The BrnT family toxin poses a problem of mixed chemistry. The site considered here sets hydrophobic side chains on β-strands among loops rich in aspartate and glutamate, so a binder has to cover a greasy surface without stranding the charges and backbone groups around it.

Target sequence: MLIDFDPAKDRVNQAKHGISLAAAESFEWDCAVIDPDTRFEYAEERFQGLGLIGNRVHMVVFTVRGDSIRIISLRKANKREEKRYADQT

The binder was a nanobody, numbered here sequentially along its chain and not by an antibody scheme.

Starting sequence: DVQLVESGGGLVQAGGSLRLSCAASGFNIGDYDMYWGRQAPGKGREWVSGIRRISDKAMYASSVKGRFTISRDNAKNTLYLQMNNLKPEDTALYYCAKLDVGGRARVYWGQGTQVTVSS

Structure prediction before any mutation:
Amino acid sequence: MLIDFDPAKDRVNQAKHGISLAAAESFEWDCAVIDPDTRFEYAEERFQGLGLIGNRVHMVVFTVRGDSIRIISLRKANKREEKRYADQT
Amino acid sequence: DVQLVESGGGLVQAGGSLRLSCAASGFNIGDYDMYWGRQAPGKGREWVSGIRRISDKAMYASSVKGRFTISRDNAKNTLYLQMNNLKPEDTALYYCAKLDVGGRARVYWGQGTQVTVSS
Repeated sequence: MLIDFDPAKDRVNQAKHGISLAAAESFEWDCAVIDPDTRFEYAEERFQGLGLIGNRVHMVVFTVRGDSIRIISLRKANKREEKRYADQT
Repeated sequence: DVQLVESGGGLVQAGGSLRLSCAASGFNIGDYDMYWGRQAPGKGREWVSGIRRISDKAMYASSVKGRFTISRDNAKNTLYLQMNNLKPEDTALYYCAKLDVGGRARVYWGQGTQVTVSS
């Protein structure tokens, strides 16, 4: 599985959340809770994923591009999201 | 190869019901999270419902909660969407989808089945 991201988005993510988008390499994709985000009209389909990096649940927003996942944002999950992850796994 | 074929759409009066089917081939639907989405004329795509692999836990968009029920029959390799108390705003092309992020990130879509709800 290939992970990529826009360096400008990575800088924004680090400023906002203290986390590099490169950390998605360690995200446990196989066990993630993933939902399509269809609330808005985007040029490309977006997805939201709840999954583990280490012992902590994270929220990743991404798109699927060919055989790769393009990471748009990454942050620690809040308590409601942690509960949703637990209830769905 | 992966194929998803939707059926069961049609014209129905408001307050009516329809049951959509999505026949899958090329994979076992019990091994993957499966979804229903829809696209109304002139609007963007909207996800409607999903069902988790293994656990069969269902998820719904707020606009359809309490009216729609997702299910699947692993023996028939078929995904279902029971739609009750239909409203004109439910009018859309309905499609099923498979998201595979295990080895390669891919989204597979059906061609869709049209649902038209008249007032």

All structures and binding outcomes below were computed, and none was measured. Each round made one swap in the template, the best binder up to that point. The first template was the starting design, which could not be placed on the toxin with confidence.

## Round 1: position 52

Aspartate in place of Arg52 likely made the nanobody a looser binder than the template, by prediction. The swap reversed a charge in CDR2, but neither version had a reliable pose, so no contact could explain the loss. Arg52 stayed.

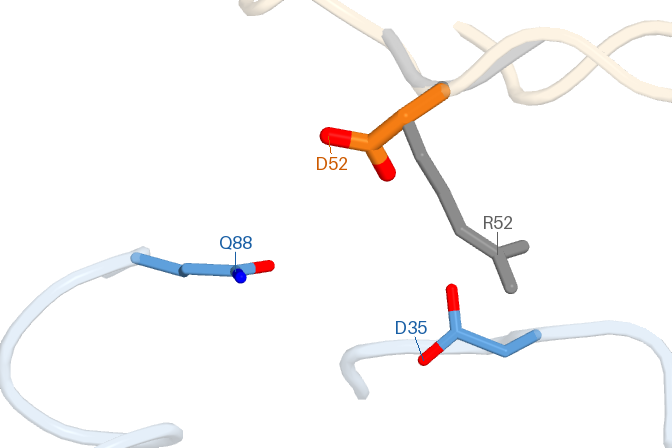
Aspartate (orange) in place of Arg52 (gray), with target Asp35 and Gln88 (blue) and the old binder laid onto the new pose. Here and below, any dashes link polar atoms that lie close in one sampled model; the text counts only contacts that most of the models share.

## Round 2: position 53

The binder was modified with lysine in place of Arg53, and its predicted affinity held steady. This CDR2 swap preserved a long, positively charged side chain. The placement remained uncertain, and the template kept arginine.

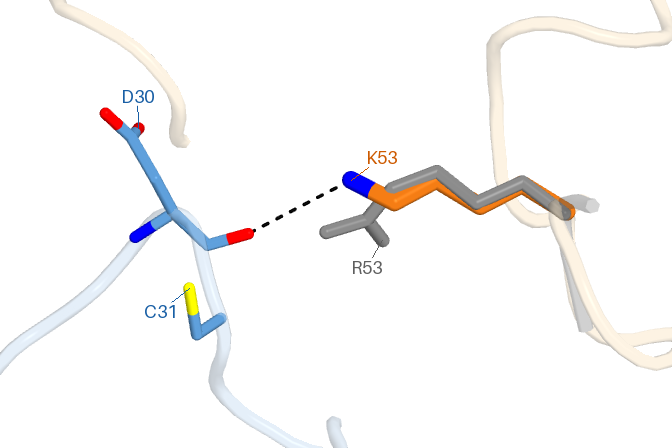
Lysine in place of Arg53, with target Asp30 and Cys31.

## Round 3: position 101

With asparagine in place of Val101, the binder's hold was expected to loosen. A polar amide replaced a small hydrophobic group in CDR3. The position may have needed nonpolar character, although neither model was secure enough to show it. Valine was retained.

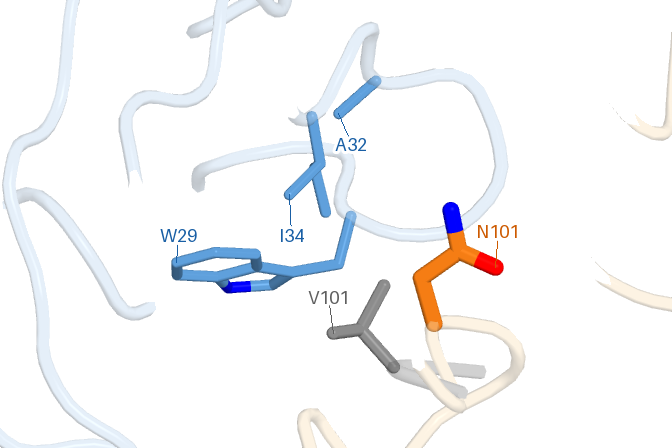
Asparagine in place of Val101, with target Trp29, Ala32 and Ile34.

## Round 4: position 99

The predicted effect on affinity of threonine in place of Leu99 was detrimental. Threonine is shorter and more polar, so CDR3 may have lost useful hydrophobic reach. There were no dependable contacts to check this against, and leucine stayed.

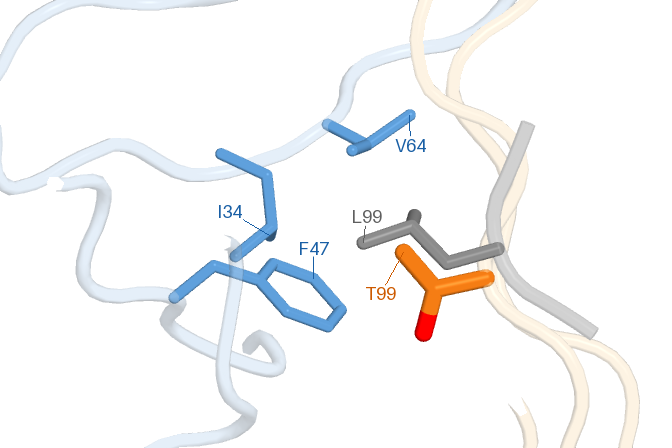
Threonine in place of Leu99, with target Ile34, Phe47 and Val64.

## Round 5: position 57

Asparagine in place of Lys57: a better binder, as computed. The nanobody now settled into a credible pose, with Asn57 in CDR2 just grazing target Gln88. So light a contact hardly explained the gain, and shedding lysine's charge or flexibility may have mattered more. This variant became the template.

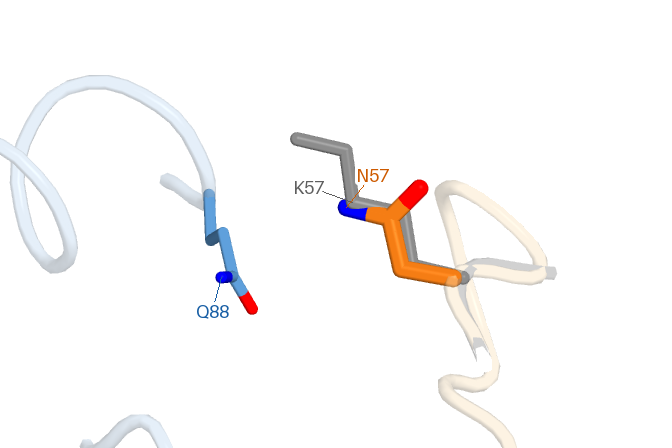
Asparagine in place of Lys57, with target Gln88 and the old binder laid onto the new pose.

## Round 6: position 35

Tryptophan in place of Tyr35 was predicted to make a far looser binder than the template. The CDR1 tyrosine had rested against target Pro36 and Phe47 and hydrogen-bonded to the backbone of target Ile34. With tryptophan the pose became unreliable, suggesting that the larger ring system did not fit. Tyrosine stayed.

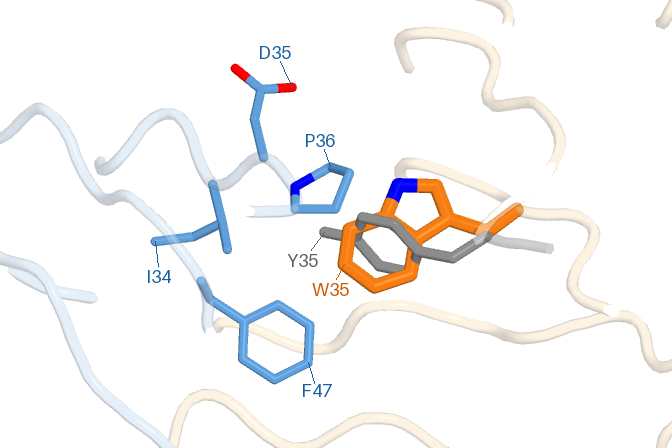
Tryptophan in place of Tyr35, with target Ile34, Asp35, Pro36 and Phe47.

## Round 7: position 52

The binder received asparagine in place of Arg52, and its computed affinity rose. Arginine had formed a salt bridge with target Asp35 and hydrogen bonds to target Gln88 and the Ile34 backbone. Asparagine only brushed those residues and target Val33, while binder Ala105 gained a backbone-to-backbone hydrogen bond with target Asp67.

A compact, neutral side chain may have let the whole binder seat better. Aspartate, similar in size, had fared worse in the starting design, perhaps because target Asp35 repelled it. Asn52 joined Asn57 in the template.

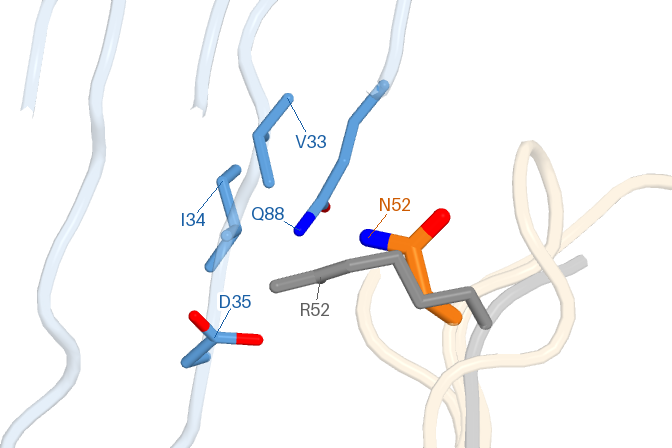
Asparagine in place of Arg52, with target Val33, Ile34, Asp35 and Gln88.

## Round 8: position 57

With tyrosine in place of Asn57, the binder's grip was expected to stay about the same. The ring lay against target Gln88, which asparagine had scarcely reached, yet brought no benefit. That fitted the idea that losing lysine had been what counted here. The template kept Asn57.

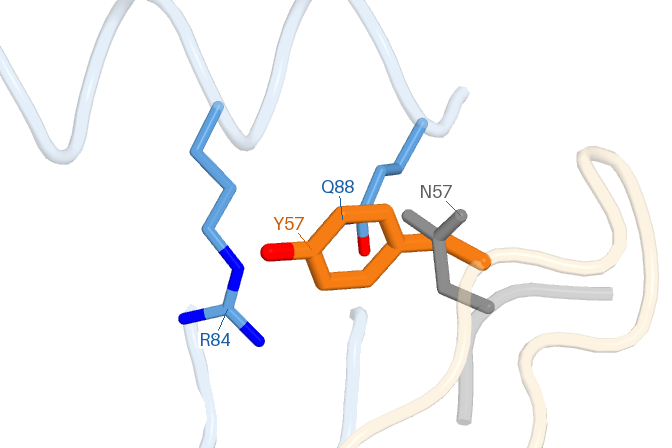
Tyrosine in place of Asn57, with target Arg84 and Gln88.

## Round 9: position 105

The modelled effect on affinity of threonine in place of Ala105 was unfavorable. In CDR3, alanine had contacted target Ile69 and made its backbone hydrogen bond with Asp67. Threonine lay against target Val64 and Ile69 but lacked that bond. Binder Arg104 also lost its salt bridge to target Asp67, although binder Tyr95 gained a hydrogen bond to target Glu45. Branching next to the backbone may have disturbed the loop's fit, and alanine stayed.

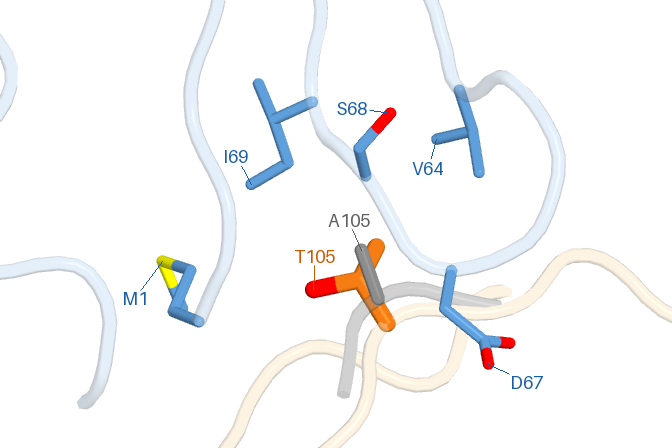
Threonine in place of Ala105, with target Val64, Asp67, Ser68 and Ile69.

## Round 10: position 54

Serine in place of Ile54: no real change in predicted binding. The CDR2 isoleucine had only skimmed target Gln88, and serine made no lasting contact. Elsewhere, binder Asn52 gained hydrogen bonds to target Asp35 and Arg84, and binder Leu99 met target Phe62. These additions gave no net advantage, and the template was unchanged.

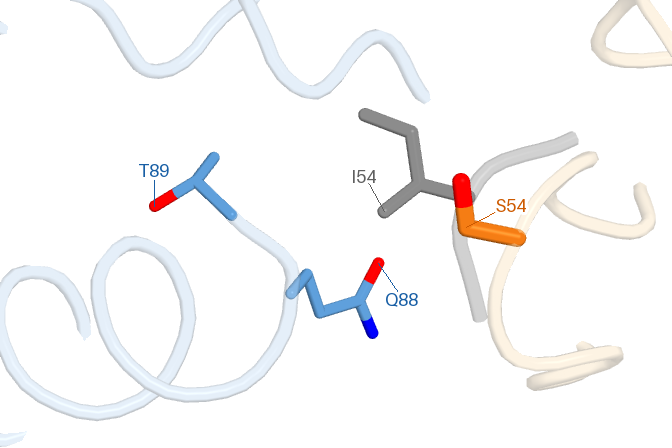
Serine in place of Ile54, with target Gln88 and Thr89.

## Round 11: position 105

Arginine in place of Ala105 likely left the modelled binder neither tighter nor looser. The pose shifted, and the residue's backbone hydrogen bond moved from target Asp67 to Ile69. Arginine lay along target Ile3 and Trp29 and formed a salt bridge with Glu25.

Binder Tyr35 left target Pro36 to pack and hydrogen-bond with Glu45, and binder Asn52 bonded to the target's Ile34 backbone. Binder Trp47 lost its contacts with target Glu45 and the Arg46 backbone. Gains and losses apparently cancelled, and Ala105 was kept.

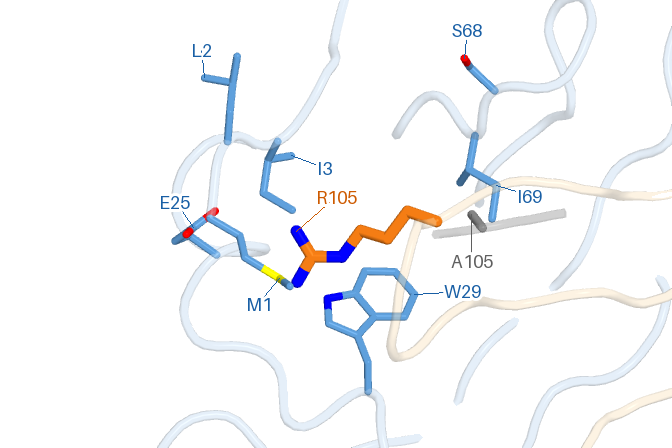
Arginine in place of Ala105, with target Ile3, Glu25, Trp29 and Ile69.

## Round 12: position 33

The binder was altered with isoleucine in place of Asp33, and its predicted affinity fell sharply. This CDR1 aspartate had made only glancing contact with target Ile34, yet the variant could no longer be placed reliably. The contacts did not explain so large a loss, though aspartate may have supported the binder's own loop structure. It was retained.

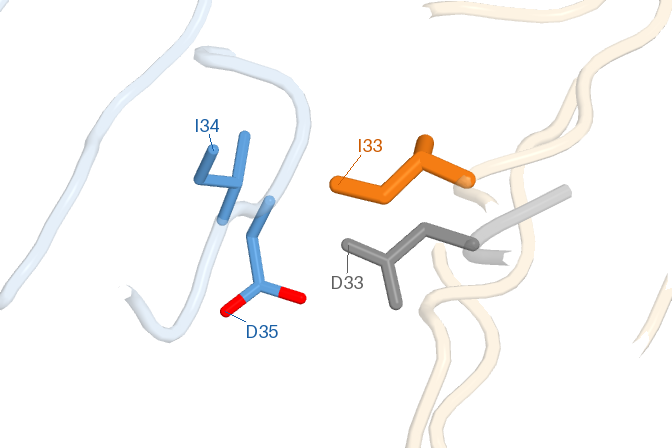
Isoleucine in place of Asp33, with target Ile34 and Asp35.

## Round 13: position 101

Given phenylalanine in place of Val101, the binder's hold was expected to remain much as it was. Valine had packed against target Trp29 and Ile34, and the ring extended this to Met1, Phe62 and Ile69. Together with the earlier loss on asparagine, this suggested that hydrophobic character mattered more than size. Valine stayed.

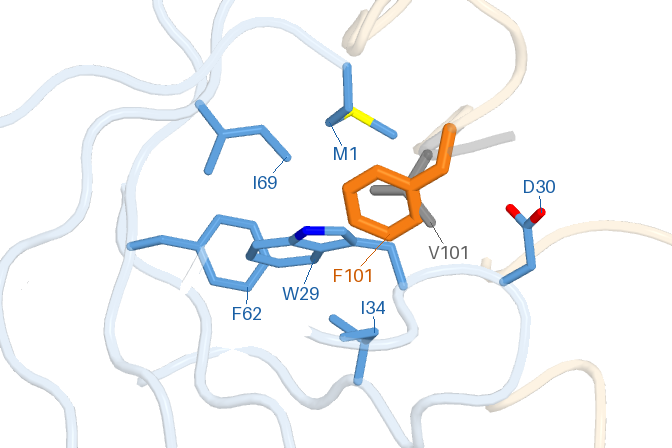
Phenylalanine in place of Val101, with target Met1, Trp29, Ile34, Phe62 and Ile69.

## Round 14: position 104

No effect on affinity was expected from valine in place of Arg104. Valine still leaned on target Asp67 but could not form arginine's salt bridge, and binder Ala105 lost its backbone bond to the same residue. Those CDR3 links therefore seemed dispensable, so their loss alone probably did not explain round 9. The template kept Arg104.

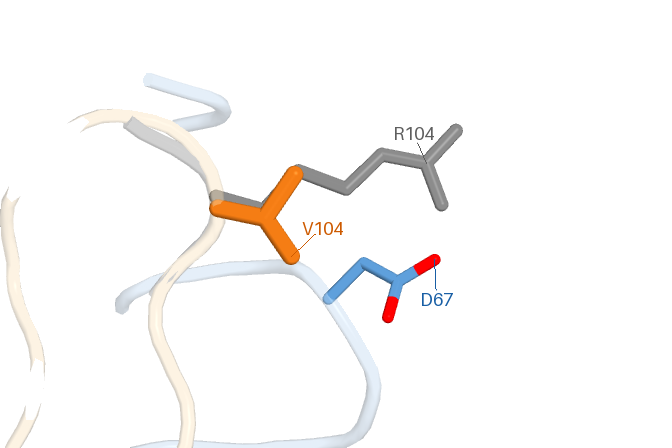
Valine in place of Arg104, with target Asp67.

## Round 15: position 54

Leucine in place of Ile54: essentially unchanged binding, by prediction. Both isomers made only faint contact with target Gln88, and a new contact between binder Lys43 and target Tyr42 brought no evident gain. As with serine, the position appeared tolerant, and isoleucine remained.

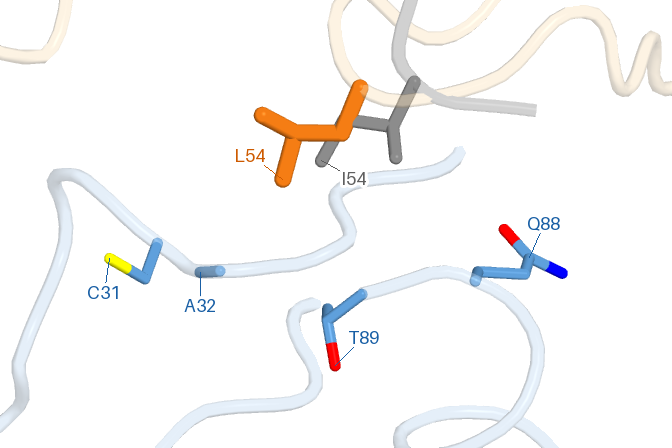
Leucine in place of Ile54, with target Cys31, Ala32, Gln88 and Thr89.

## Round 16: position 35

Methionine in place of Tyr35 made the nanobody, as modelled, a much looser binder than the template. Tyrosine had sat against target Pro36 and Phe47, whereas methionine yielded no trustworthy pose. Since a flexible hydrophobic chain and a bulkier aromatic had both fared badly, this spot seemed to need a flat ring of limited size. The swap was dropped.

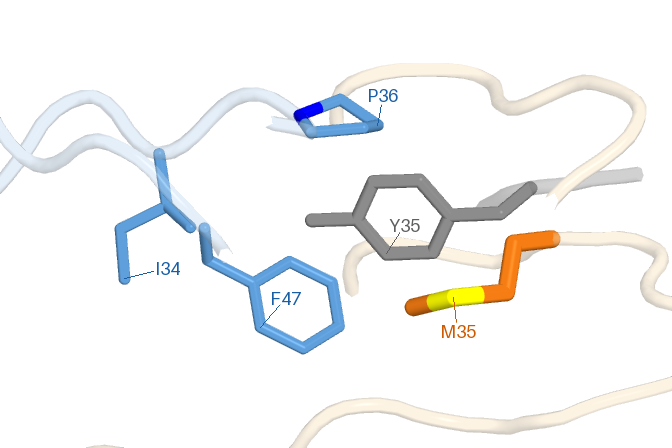
Methionine in place of Tyr35, with target Ile34, Pro36 and Phe47.

## Round 17: position 106

The binder took lysine in place of Arg106, and its computed affinity stayed level. The CDR3 arginine had formed a salt bridge with target Asp67, while lysine merely grazed target Val64. Again a charge pair with Asp67 seemed worth little, perhaps because water competes well for such groups. Arg106 stayed.

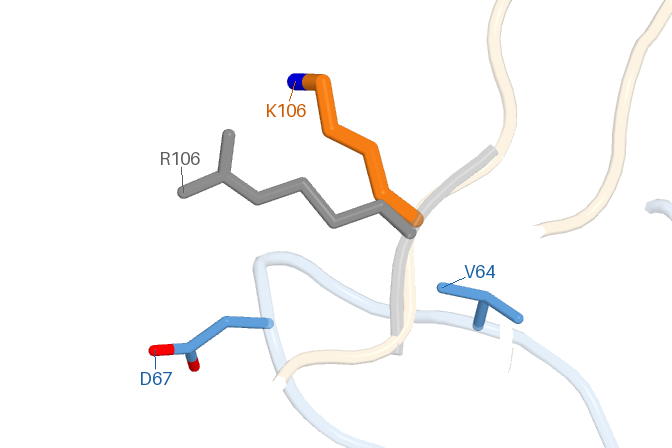
Lysine in place of Arg106, with target Val64 and Asp67.

## Round 18: position 35

With phenylalanine in place of Tyr35, the binder's hold was predicted to tighten greatly. The ring kept tyrosine's contacts with target Pro36 and Phe47, and the gains appeared in CDR2. Binder Asn52 hydrogen-bonded to target Asp35, binder Arg53 bonded to the backbone of target Trp29, and binder Ile54 settled against target Val33.

In this template, tyrosine had lacked its earlier hydrogen bond to target Ile34. Removing a poorly satisfied hydroxyl may have eased burial while preserving the ring shape that tryptophan and methionine could not supply. Phe35 entered the template.

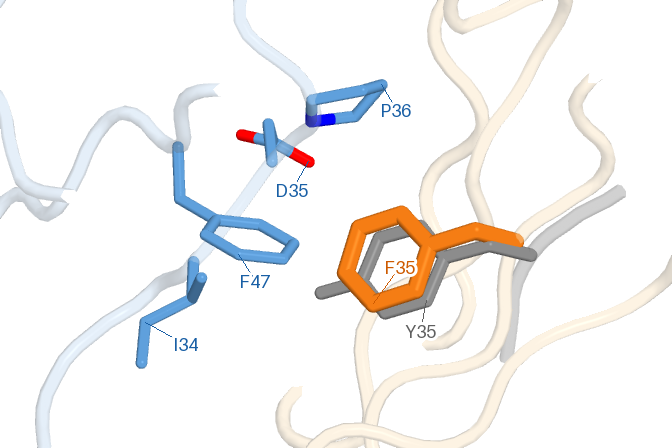
Phenylalanine in place of Tyr35, with target Ile34, Asp35, Pro36 and Phe47.

## Round 19: position 106

The expected effect on affinity of lysine in place of Arg106, now alongside Phe35, was negligible. Arginine no longer bridged to target Asp67 in this template, and either side chain just skimmed target Val64. There was apparently little to gain or lose, and arginine was kept.

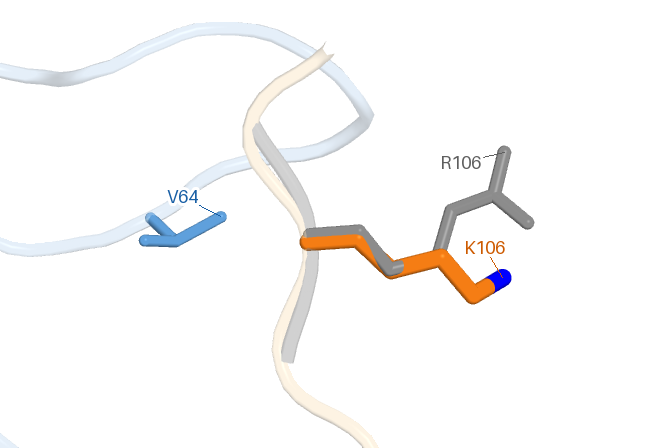
Lysine in place of Arg106, with target Val64.

## The resulting design

The best design came from round 18. It carried phenylalanine in place of Tyr35, asparagine in place of Arg52 and asparagine in place of Lys57, and it was predicted to bind far better than the start, with a confidently modelled interface.

Final sequence: DVQLVESGGGLVQAGGSLRLSCAASGFNIGDYDMFWGRQAPGKGREWVSGINRISDNAMYASSVKGRFTISRDNAKNTLYLQMNNLKPEDTALYYCAKLDVGGRARVYWGQGTQVTVSS

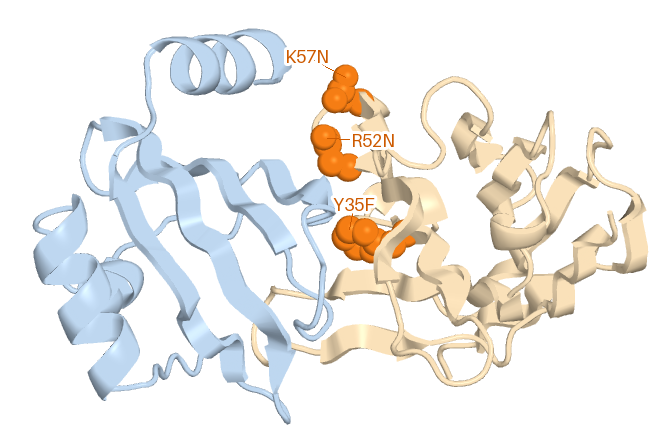
The whole final complex, with the target pale blue, the binder pale orange and the side chains that differ from the start as orange spheres.

## What this target wants

The predictions favored a hydrophobic center with closely matched shapes. Binder Phe35 and Trp47 covered target Pro36 and Phe47, while binder Leu99, Val101, Ala105 and Val107 spread over target Ile34, Phe47, Phe62, Val64 and Ile69. Position 35 did best with a plain phenyl ring, 99 preferred leucine to threonine, and 101 accepted a small or a large hydrophobe.

Around that center, the predictions favored neutral residues at 52 and 57, with binder Asn52 hydrogen-bonding to target Asp35 and Gln88, and binder Asn57 resting on Gln88. Binder Arg53 bonded to the target backbone at Trp29, Asp30 and Ala32, and framework Arg45 paired with target Glu45, though neither was varied in this pose. The swaps tried at 54, 104 and 106 made little difference, even when they removed salt bridges.

The models argued against tryptophan or methionine at 35, isoleucine in place of Asp33, either charged residue tried at 52, lysine at 57, small polar residues at 99 and 101, and threonine at 105.